Substitutions in a minibinder against a PLD phosphodiesterase domain-containing protein

The target was a PLD phosphodiesterase domain-containing protein.

Target sequence: MCPGSIEPFMHKGDWAIHEVLPSLLSEIGPADIRIATFSISEDSLRPLFFLADDKKITGLTLLLDTTVKRHKLDLLLFASNITPRIRIDSCHAKVLLVENDKYQFGIAGSANLNQNHRWENGFYFTSGKHFNYFLEMFEQAYNQAISYEILE

Starting minibinder sequence: MDERLERLLRKHARILFGRELTEEGVEEMKRIYHERFASSSIRKFLGRIAFDPDLRDLFESYVER

Structure prediction before any mutation:
């Protein structure tokens, strides 16, 4: 994994944003993960649960849109079974950030944390200015967002 | 601990299926937790109920019709 890389991608539903994680985590080891997304699905959350249960994910932070809370309480419950670090705001961003002691990898694009059969595009990037920018913006957005504790 | 587990089991049934977990279901899921998942957090157990098809099917079988 080369530092400072940024590469475009475009595909028609060939993979969901989280599907990079099994092979990536196998390559770089356990890592902390941050996801901002407009929508989620059970099928996308299930592999995240088992990666976390298998200790391949050292931490998971989710920034989700308000419509998930309003309309998809079961999906919010599923997410809460994976991590307590969930916050809600008006969020149309689609960002995945992965890091550990040695590696940083990010995706910013059109695809949410769900599977579909649409054309999706974006960029993936490694350590460098693009990763640092999205990490800073994610932390800012997460810190301003409202905590939701469905398992209280 | 059992009070929190029971409350969250009932919450999962209401959210996932729109109906109440039976008293028999509450006691059986508590028994399973203590026999098979005692080293796991309640969150992990509830995640297994949500995502493991066999455990989810068993859990659903105890929801009131």
């Amino acid at each position: 994994m080369c530092p400072g890389s940024i590469e475009p991608f475009m595909h028609k539903g060939d993979w969901a944003i989280h599907e990079v994680l099994p092979s990536l985590l196998s390559e770089i080891g356990p890592a902390d993960i941050r996801i901002a997304t407009f929508s989620i699905s059970e099928d996308s959350l299930r592999p995240l649960f088992f990666l976390a249960d298998d200790k391949k994910i050292t931490g998971l932070t989710l920034l989700l849109d308000t419509t998930v809370k309003r309309h998809k309480l079961d999906l919010l419950l599923f997410a809460s079974n994976i991590t307590p670090r969930i916050r809600i705001d008006s969020c149309h961003a689609k960002v995945l950030l992965v890091e550990n002691d040695k590696y940083q990898f990010g995706i910013a694009g059109s695809a949410n944390l769900n599977q579909n059969h649409r054309w999706e595009n974006g960029f993936y990037f490694t350590s460098g200015k693009h990763f640092n920018y999205f990490l800073e913006m994610f932390e800012q957005a997460y810190n301003q967002a409202i905590s939701y504790e469905i398992l209280e | 601990m059992d009070e929190r587990l029971e409350r969250l089991l009932r919450k999962h049934a209401r959210i996932l299926f729109g109906r109440e977990l039976t008293e028999e279901g509450v006691e059986e899921m508590k028994r399973i937790y203590h026999e098979r998942f005692a080293s796991s957090s309640i969150r992990k157990f509830l995640g297994r109920i949500a995502f493991d098809p066999d455990l989810r099917d068993l859990f659903e079988s105890y929801v009131e019709r």

All structures and effects on binding below are a model's predictions, not measurements.

The first variant was I15T/R56E. In the binder's first helix, I15 packed against target residues L73, D74, L77 and I150, while R56, in its fourth helix, formed a salt bridge with the target's E42. Following these substitutions, the target was predicted to be bound far more weakly, and the complex could not be modelled reliably. Threonine offers a greasy patch less nonpolar surface, and glutamate could repel E42, but the pair could not show which mattered.

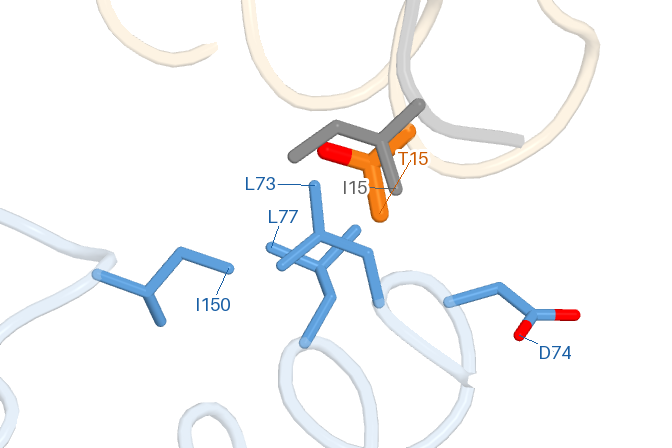
I15T laid onto the parent's pose, with the old side chain in gray, the new one in orange, and target residues L73, D74, L77 and I150 in blue. These views use one predicted model apiece and draw its polar contacts as dashes; the text counts only contacts that most of the models share.

L8I changed a first-helix leucine that rested on the target's L151. Swapped into the parent sequence, it impaired predicted binding. The isoleucine only grazed L151. Binder R4 gained a salt bridge with target E152 and binder R43 reached target T83, but the binder lost R7's hydrogen bond to the E152 backbone and I15's contact with D74. Isoleucine branches closer to the backbone than leucine, which may have kept it from fitting against L151.

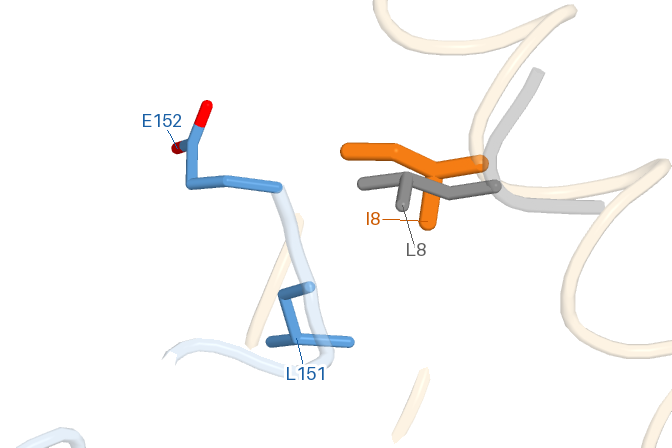
L8I with target residues L151 and E152.

Next, I15T was made alone, replacing the binder isoleucine that lay against the target's L73, D74, L77 and I150. Here the substitution sharply lowered predicted binding and left no trustworthy pose. It was therefore damaging even without R56E, probably because a smaller, polar side chain covers that mostly hydrophobic patch poorly.

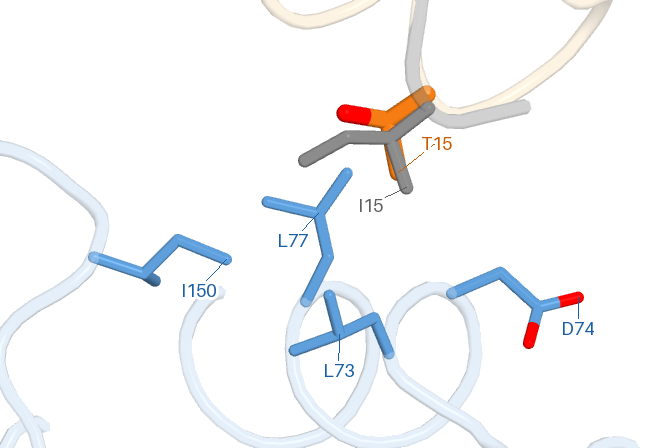
I15T with target residues L73, D74, L77 and I150.

G47Y placed a tyrosine in the binder's third helix, where glycine had just brushed the target's F49 and N81. Predicted affinity after G47Y stood far below that of the parent sequence, and the binder's placement became uncertain. A glycine with few contacts can mark a spot where the backbone runs close to the target, and there may have been no room for a ring.

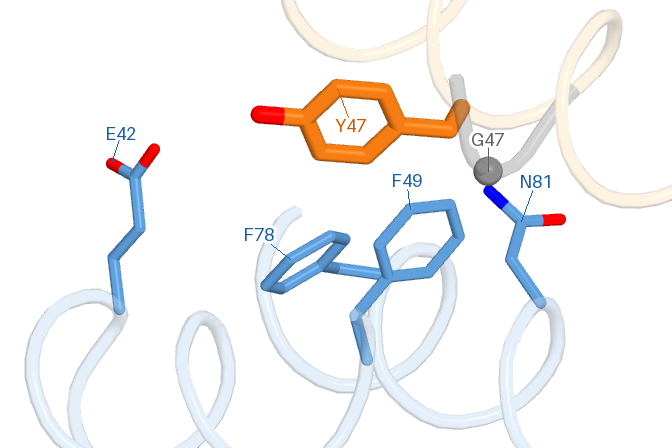
G47Y with target residues E42, F49, F78 and N81.

R48Y changed the neighboring binder residue, an arginine that packed on the target's F49 and F50 and formed a salt bridge with its D53. Following R48Y, the target was predicted to be bound better, and this variant became the parent sequence. The tyrosine packed against F49, F50 and D53 and hydrogen bonded to D53. It likely suited this mixed surface because its ring could meet the phenylalanines while its hydroxyl still gave the aspartate a partner.

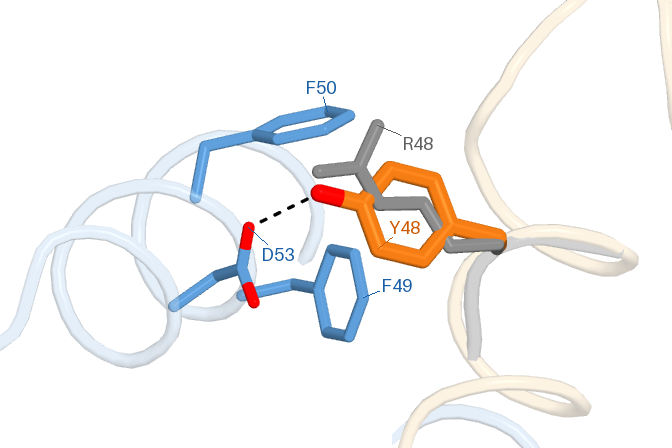
R48Y with target residues F49, F50 and D53.

L8I/L46I exchanged two binder leucines for isoleucine. L8 packed on the target's L151, and L46, in the third helix, made a backbone hydrogen bond to the target's N81. Swapped into the parent sequence, the pair severely impaired predicted binding, and no dependable pose emerged. L8I alone had done less harm in the earlier background, which cast suspicion on L46I without isolating it.

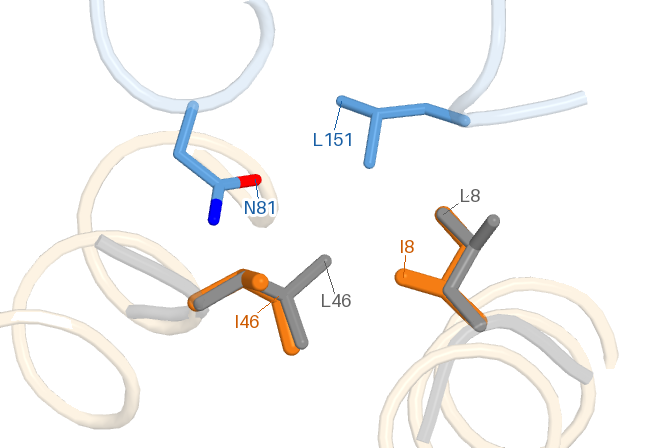
L8I/L46I with target residues N81 and L151.

L8I was then made alone in the parent carrying Y48, again replacing the leucine against the target's L151. Here it lowered predicted binding. Isoleucine once more made only glancing contact with L151. Binder L46 gained packing on target N81, but binder I15 and R43 lost their contacts with D74 and L151, respectively. Since the pose survived, the larger drop in the double variant seemed to require L46I, whether by itself or in combination.

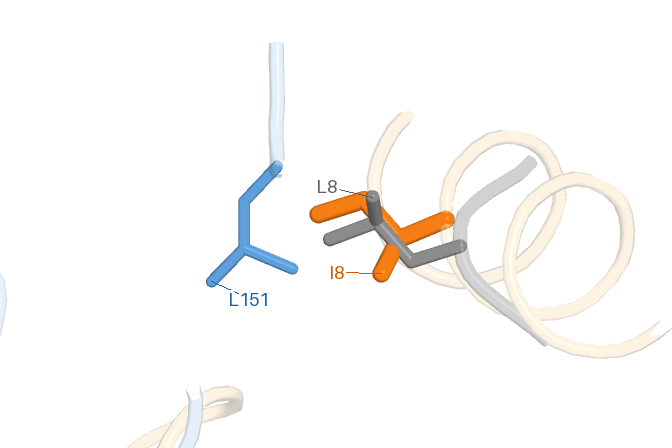
L8I with target residue L151.

R56Y replaced the fourth-helix arginine that paired with the target's E42. Modelled affinity after R56Y stood below that of the parent sequence. The salt bridge was gone, and the tyrosine barely reached the target's F78. The exchange that had helped at binder position 48 apparently found too little here for a ring to pack on to make up for the lost charge.

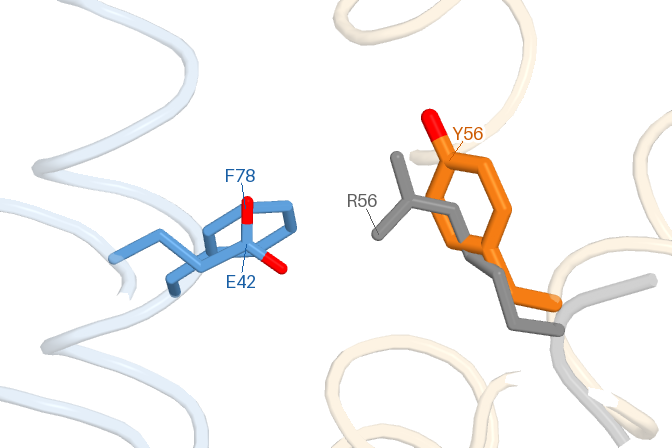
R56Y with target residues E42 and F78.

L8Y put an aromatic ring in place of the binder leucine on the target's L151. Following L8Y, the target was predicted to be bound less well. Tyrosine still packed on L151, and binder K11 joined it, while binder R43 lost that contact. These changes do not clearly explain the result, though together with L8I it suggested that leucine's particular shape mattered.

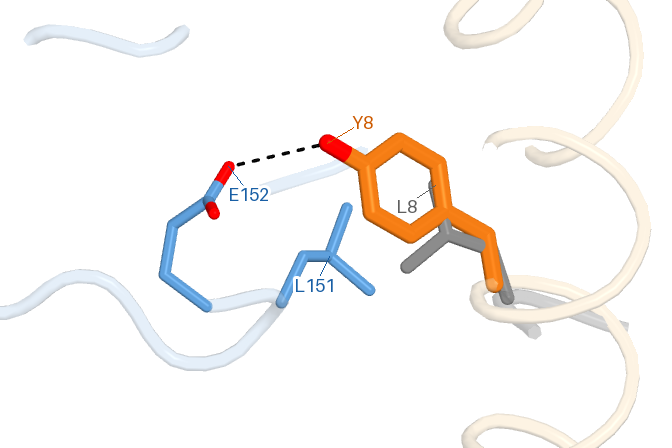
L8Y with target residues L151 and E152.

L16R introduced a charge into the binder's first helix, where leucine packed on the target's L77 and F78. Swapped into the parent sequence, it left predicted binding about the same and was not carried forward. Arginine kept the F78 contact but lost L77. Elsewhere, binder R43 reached target T83, and binder R56 came close to the like-charged target R46. The nonpolar stem of arginine may have stood in for part of the leucine.

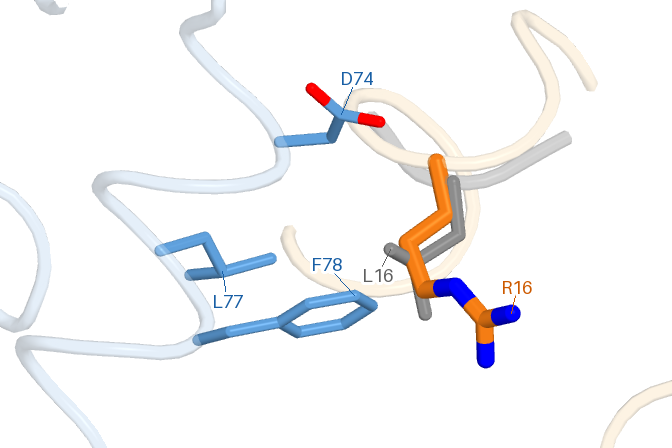
L16R with target residues D74, L77 and F78.

G47M gave a flexible, unbranched side chain to the binder position where glycine skimmed the target's F49 and N81. Here the substitution greatly lowered predicted binding, with no reliable placement of the binder. Methionine can bend around obstacles that a tyrosine ring cannot, so the problem looked more like a lack of space than a matter of shape.

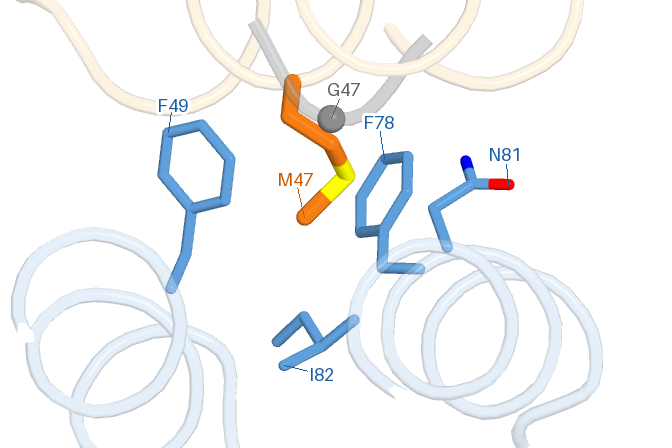
G47M with target residues F49, F78, N81 and I82.

G47A/R56W added a methyl group at the binder glycine beside the target's F49 and N81, and put tryptophan in place of the arginine paired with the target's E42. Predicted affinity after these substitutions stood far below that of the parent sequence, and the pose was uncertain. Crowding at position 47 and loss of the salt bridge were both plausible causes, and this variant could not separate them.

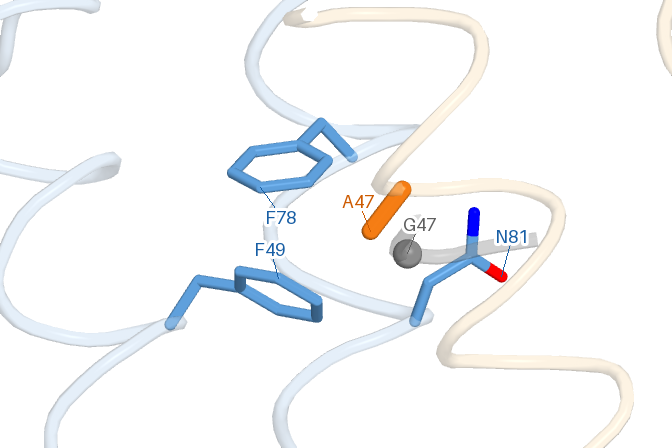
G47A, from the G47A/R56W variant, with target residues F49, F78 and N81.

R4L changed an arginine near the start of the binder's first helix, which in this parent only lightly touched the target's L151 and E152. Following R4L, the target was predicted to be bound more weakly. Leucine made no consistent contact with the target, and binder R43 lost its packing on L151. A long, positive side chain may have been useful near the target's acidic end even without a firm contact.

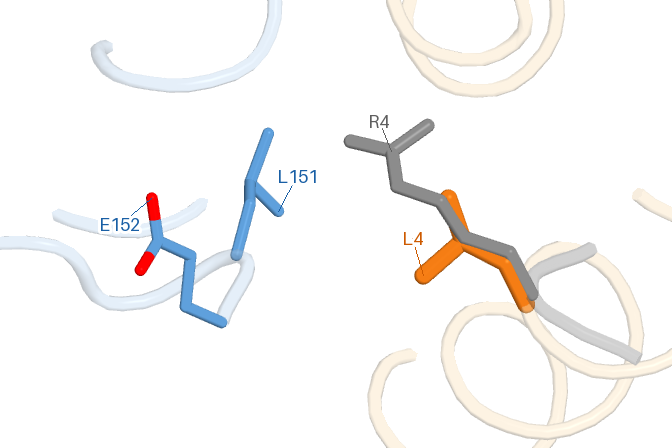
R4L with target residues L151 and E152.

G47A was next made alone, the smallest possible addition to the binder glycine next to the target's F49 and N81. Swapped into the parent sequence, it severely impaired predicted binding and gave no credible pose. Alanine usually stabilizes a helix relative to glycine, so poor helix formation was an unlikely cause. With tyrosine and methionine giving the same result, the simplest inference was that even a methyl group kept the third helix from seating on the target.

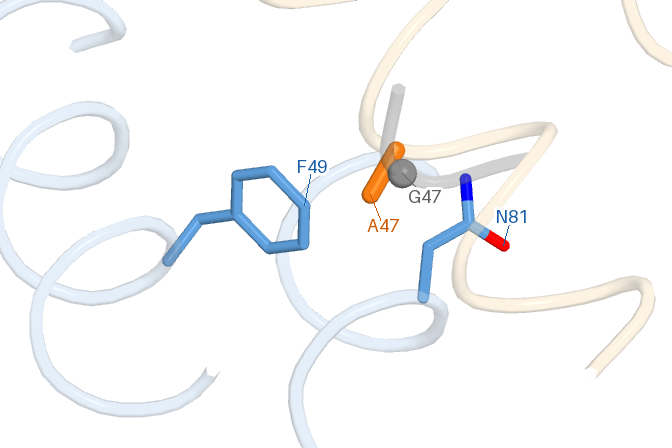
G47A with target residues F49 and N81.

H12R replaced a first-helix histidine that packed on the target's L77 and hydrogen bonded to its N81. Here the substitution raised predicted binding, and the variant became the parent sequence. Arginine kept the L77 contact but not the hydrogen bond. Binder R43 gained packing on target T83, and binder K44 on target F49, while binder I15 lost D74 and binder R56 moved near the target's positively charged R46. This mix of gains and losses offers no clear reason for the improvement.

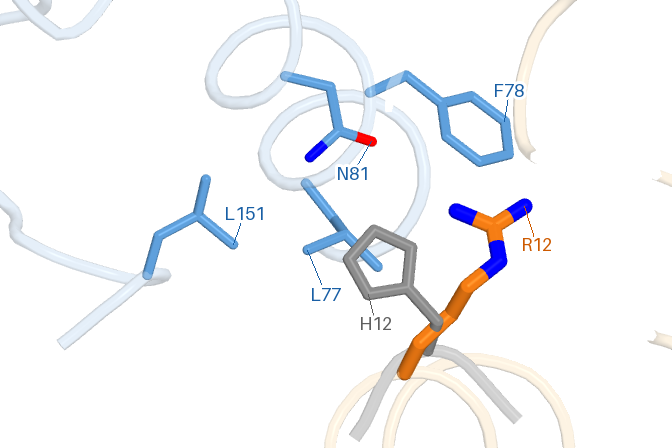
H12R with target residues L77, F78, N81 and L151.

A50S added a hydroxyl to a third-helix alanine that packed against the target's F78. Computed affinity after A50S stood far below that of the parent sequence, and the complex could not be placed with confidence. A hydroxyl pressed against a phenyl ring may shed water without finding a good hydrogen-bond partner, and serine is also less favorable in a helix.

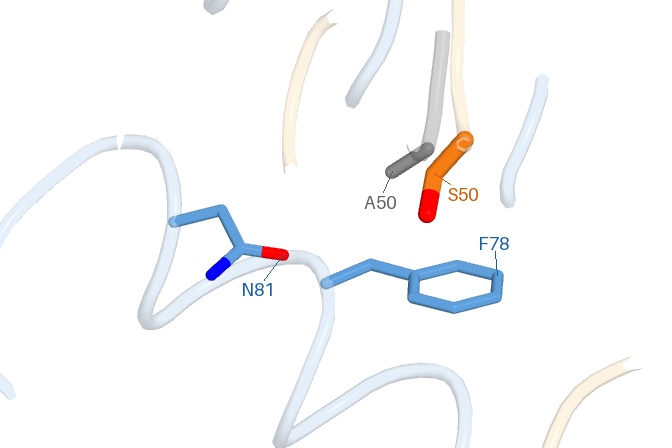
A50S with target residues F78 and N81.

L46V shortened a third-helix leucine that, in this parent, made only slight contact with the target's N81 and L151. Following L46V, the target was predicted to be bound far more weakly, again without a reliable pose. Such light contacts do not account for so large an effect. Valine, like the isoleucine tried earlier, branches next to the backbone and may have disturbed the helix or the binder's own packing.

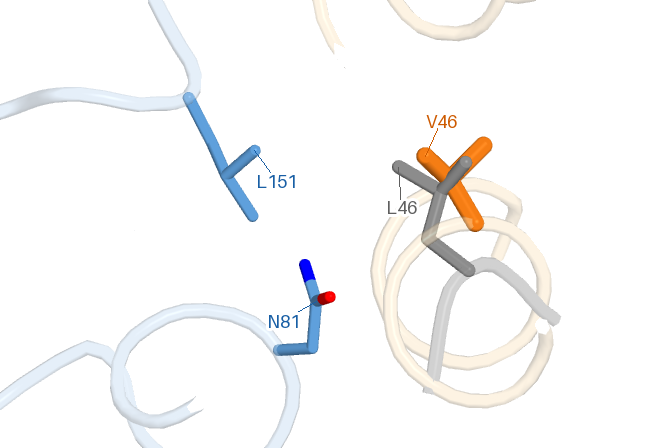
L46V laid onto the parent's pose, with target residues N81 and L151.

S40K/K44T changed two nearby binder positions. S40, in a loop, had no lasting contact with the target. K44, in the third helix, packed on the target's F49 and D53 and formed a salt bridge with D53, but also lay close to the target's K55. Swapped into the parent sequence, the pair boosted predicted binding and was carried forward. K40 took over the salt bridge with D53, while T44 kept the packing on F49. In the first helix, R4 and R7 traded hydrogen bonds to the target's backbone for salt bridges with E152, and K11 gained a hydrogen bond to the E152 backbone. Moving the lysine may have preserved the attraction to D53 while easing repulsion from K55, although neither substitution was tested alone.

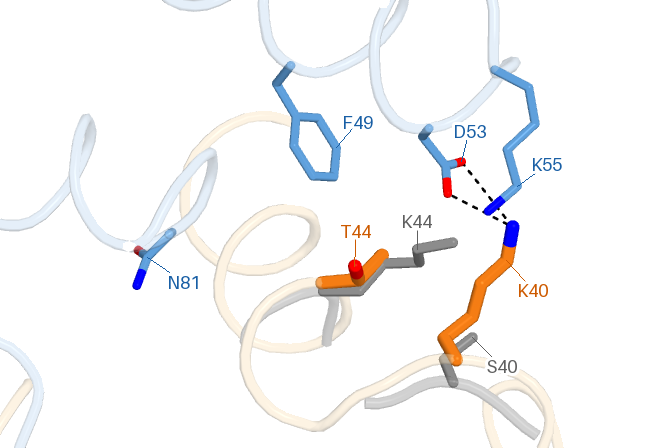
S40K/K44T with target residues F49, D53, K55 and N81.

F37Y/A50S added hydroxyls to a binder loop phenylalanine with no steady target contact and to the alanine on the target's F78. Here the substitutions sharply lowered predicted binding. Y37 stayed off the target, and S50 still packed on F78. In the binder, R7 exchanged its salt bridge with target E152 for a hydrogen bond to that residue's backbone, L8 shifted from L151 to E152, K11 lost its hydrogen bond to I150, and R12 gained one to N81. The earlier A50S result made serine the likelier cause, though F37Y could have contributed.

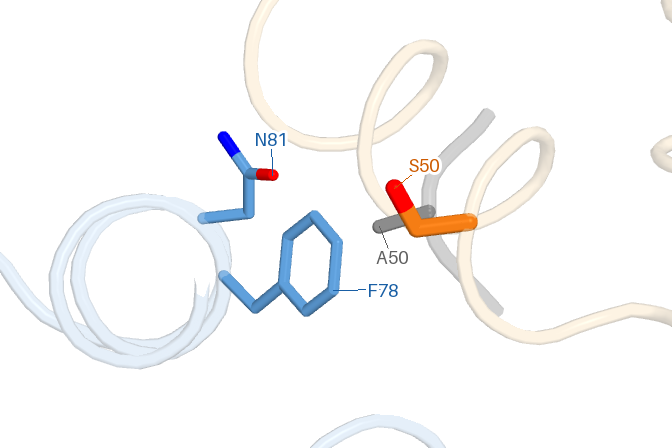
A50S, from the F37Y/A50S variant, with target residues F78 and N81.

The best design overall carried H12R/S40K/K44T/R48Y. It was predicted to bind far better than the starting design, and its interface was modelled with confidence.

Final minibinder sequence: MDERLERLLRKRARILFGRELTEEGVEEMKRIYHERFASKSIRTFLGYIAFDPDLRDLFESYVER

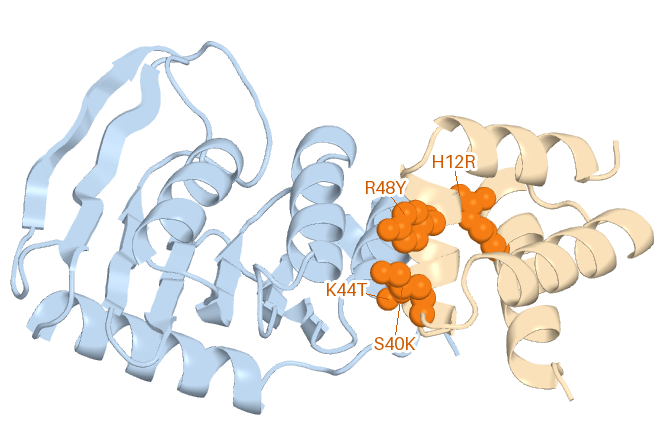
The whole final complex, with the target in pale blue, the binder in pale orange, and side chains that differ from the start as orange spheres.

Against this target, the predictions favor a binder whose third helix lies close to the target's F49, F50 and F78. That calls for glycine at binder position 47, alanine over serine at 50, and leucine over a beta-branched residue at 46. They favor tyrosine at 48, where it can both pack and hydrogen bond. Binder F51 packed on the target's L45, R46, F49, F50, F78 and I82, and binder R43 met its S80, N81, T83, P84 and L151, so both looked central, though neither was varied. In the first helix, the predictions favor isoleucine at 15 for the patch around target L73, L77 and I150, leucine at 8 for L151, and arginine over histidine at 12, while position 16 tolerated either leucine or arginine.

Around this core, they favor positive side chains facing the target's acidic residues: R4 and R7 at E152, R56 at E42, and K40 at D53, accompanied by threonine at 44. The changes to avoid, by these predictions, are any added bulk at binder position 47, small polar residues at 15 or 50, a different hydrophobic shape at 8 or 46, and loss of the positive charge at 4 or 56.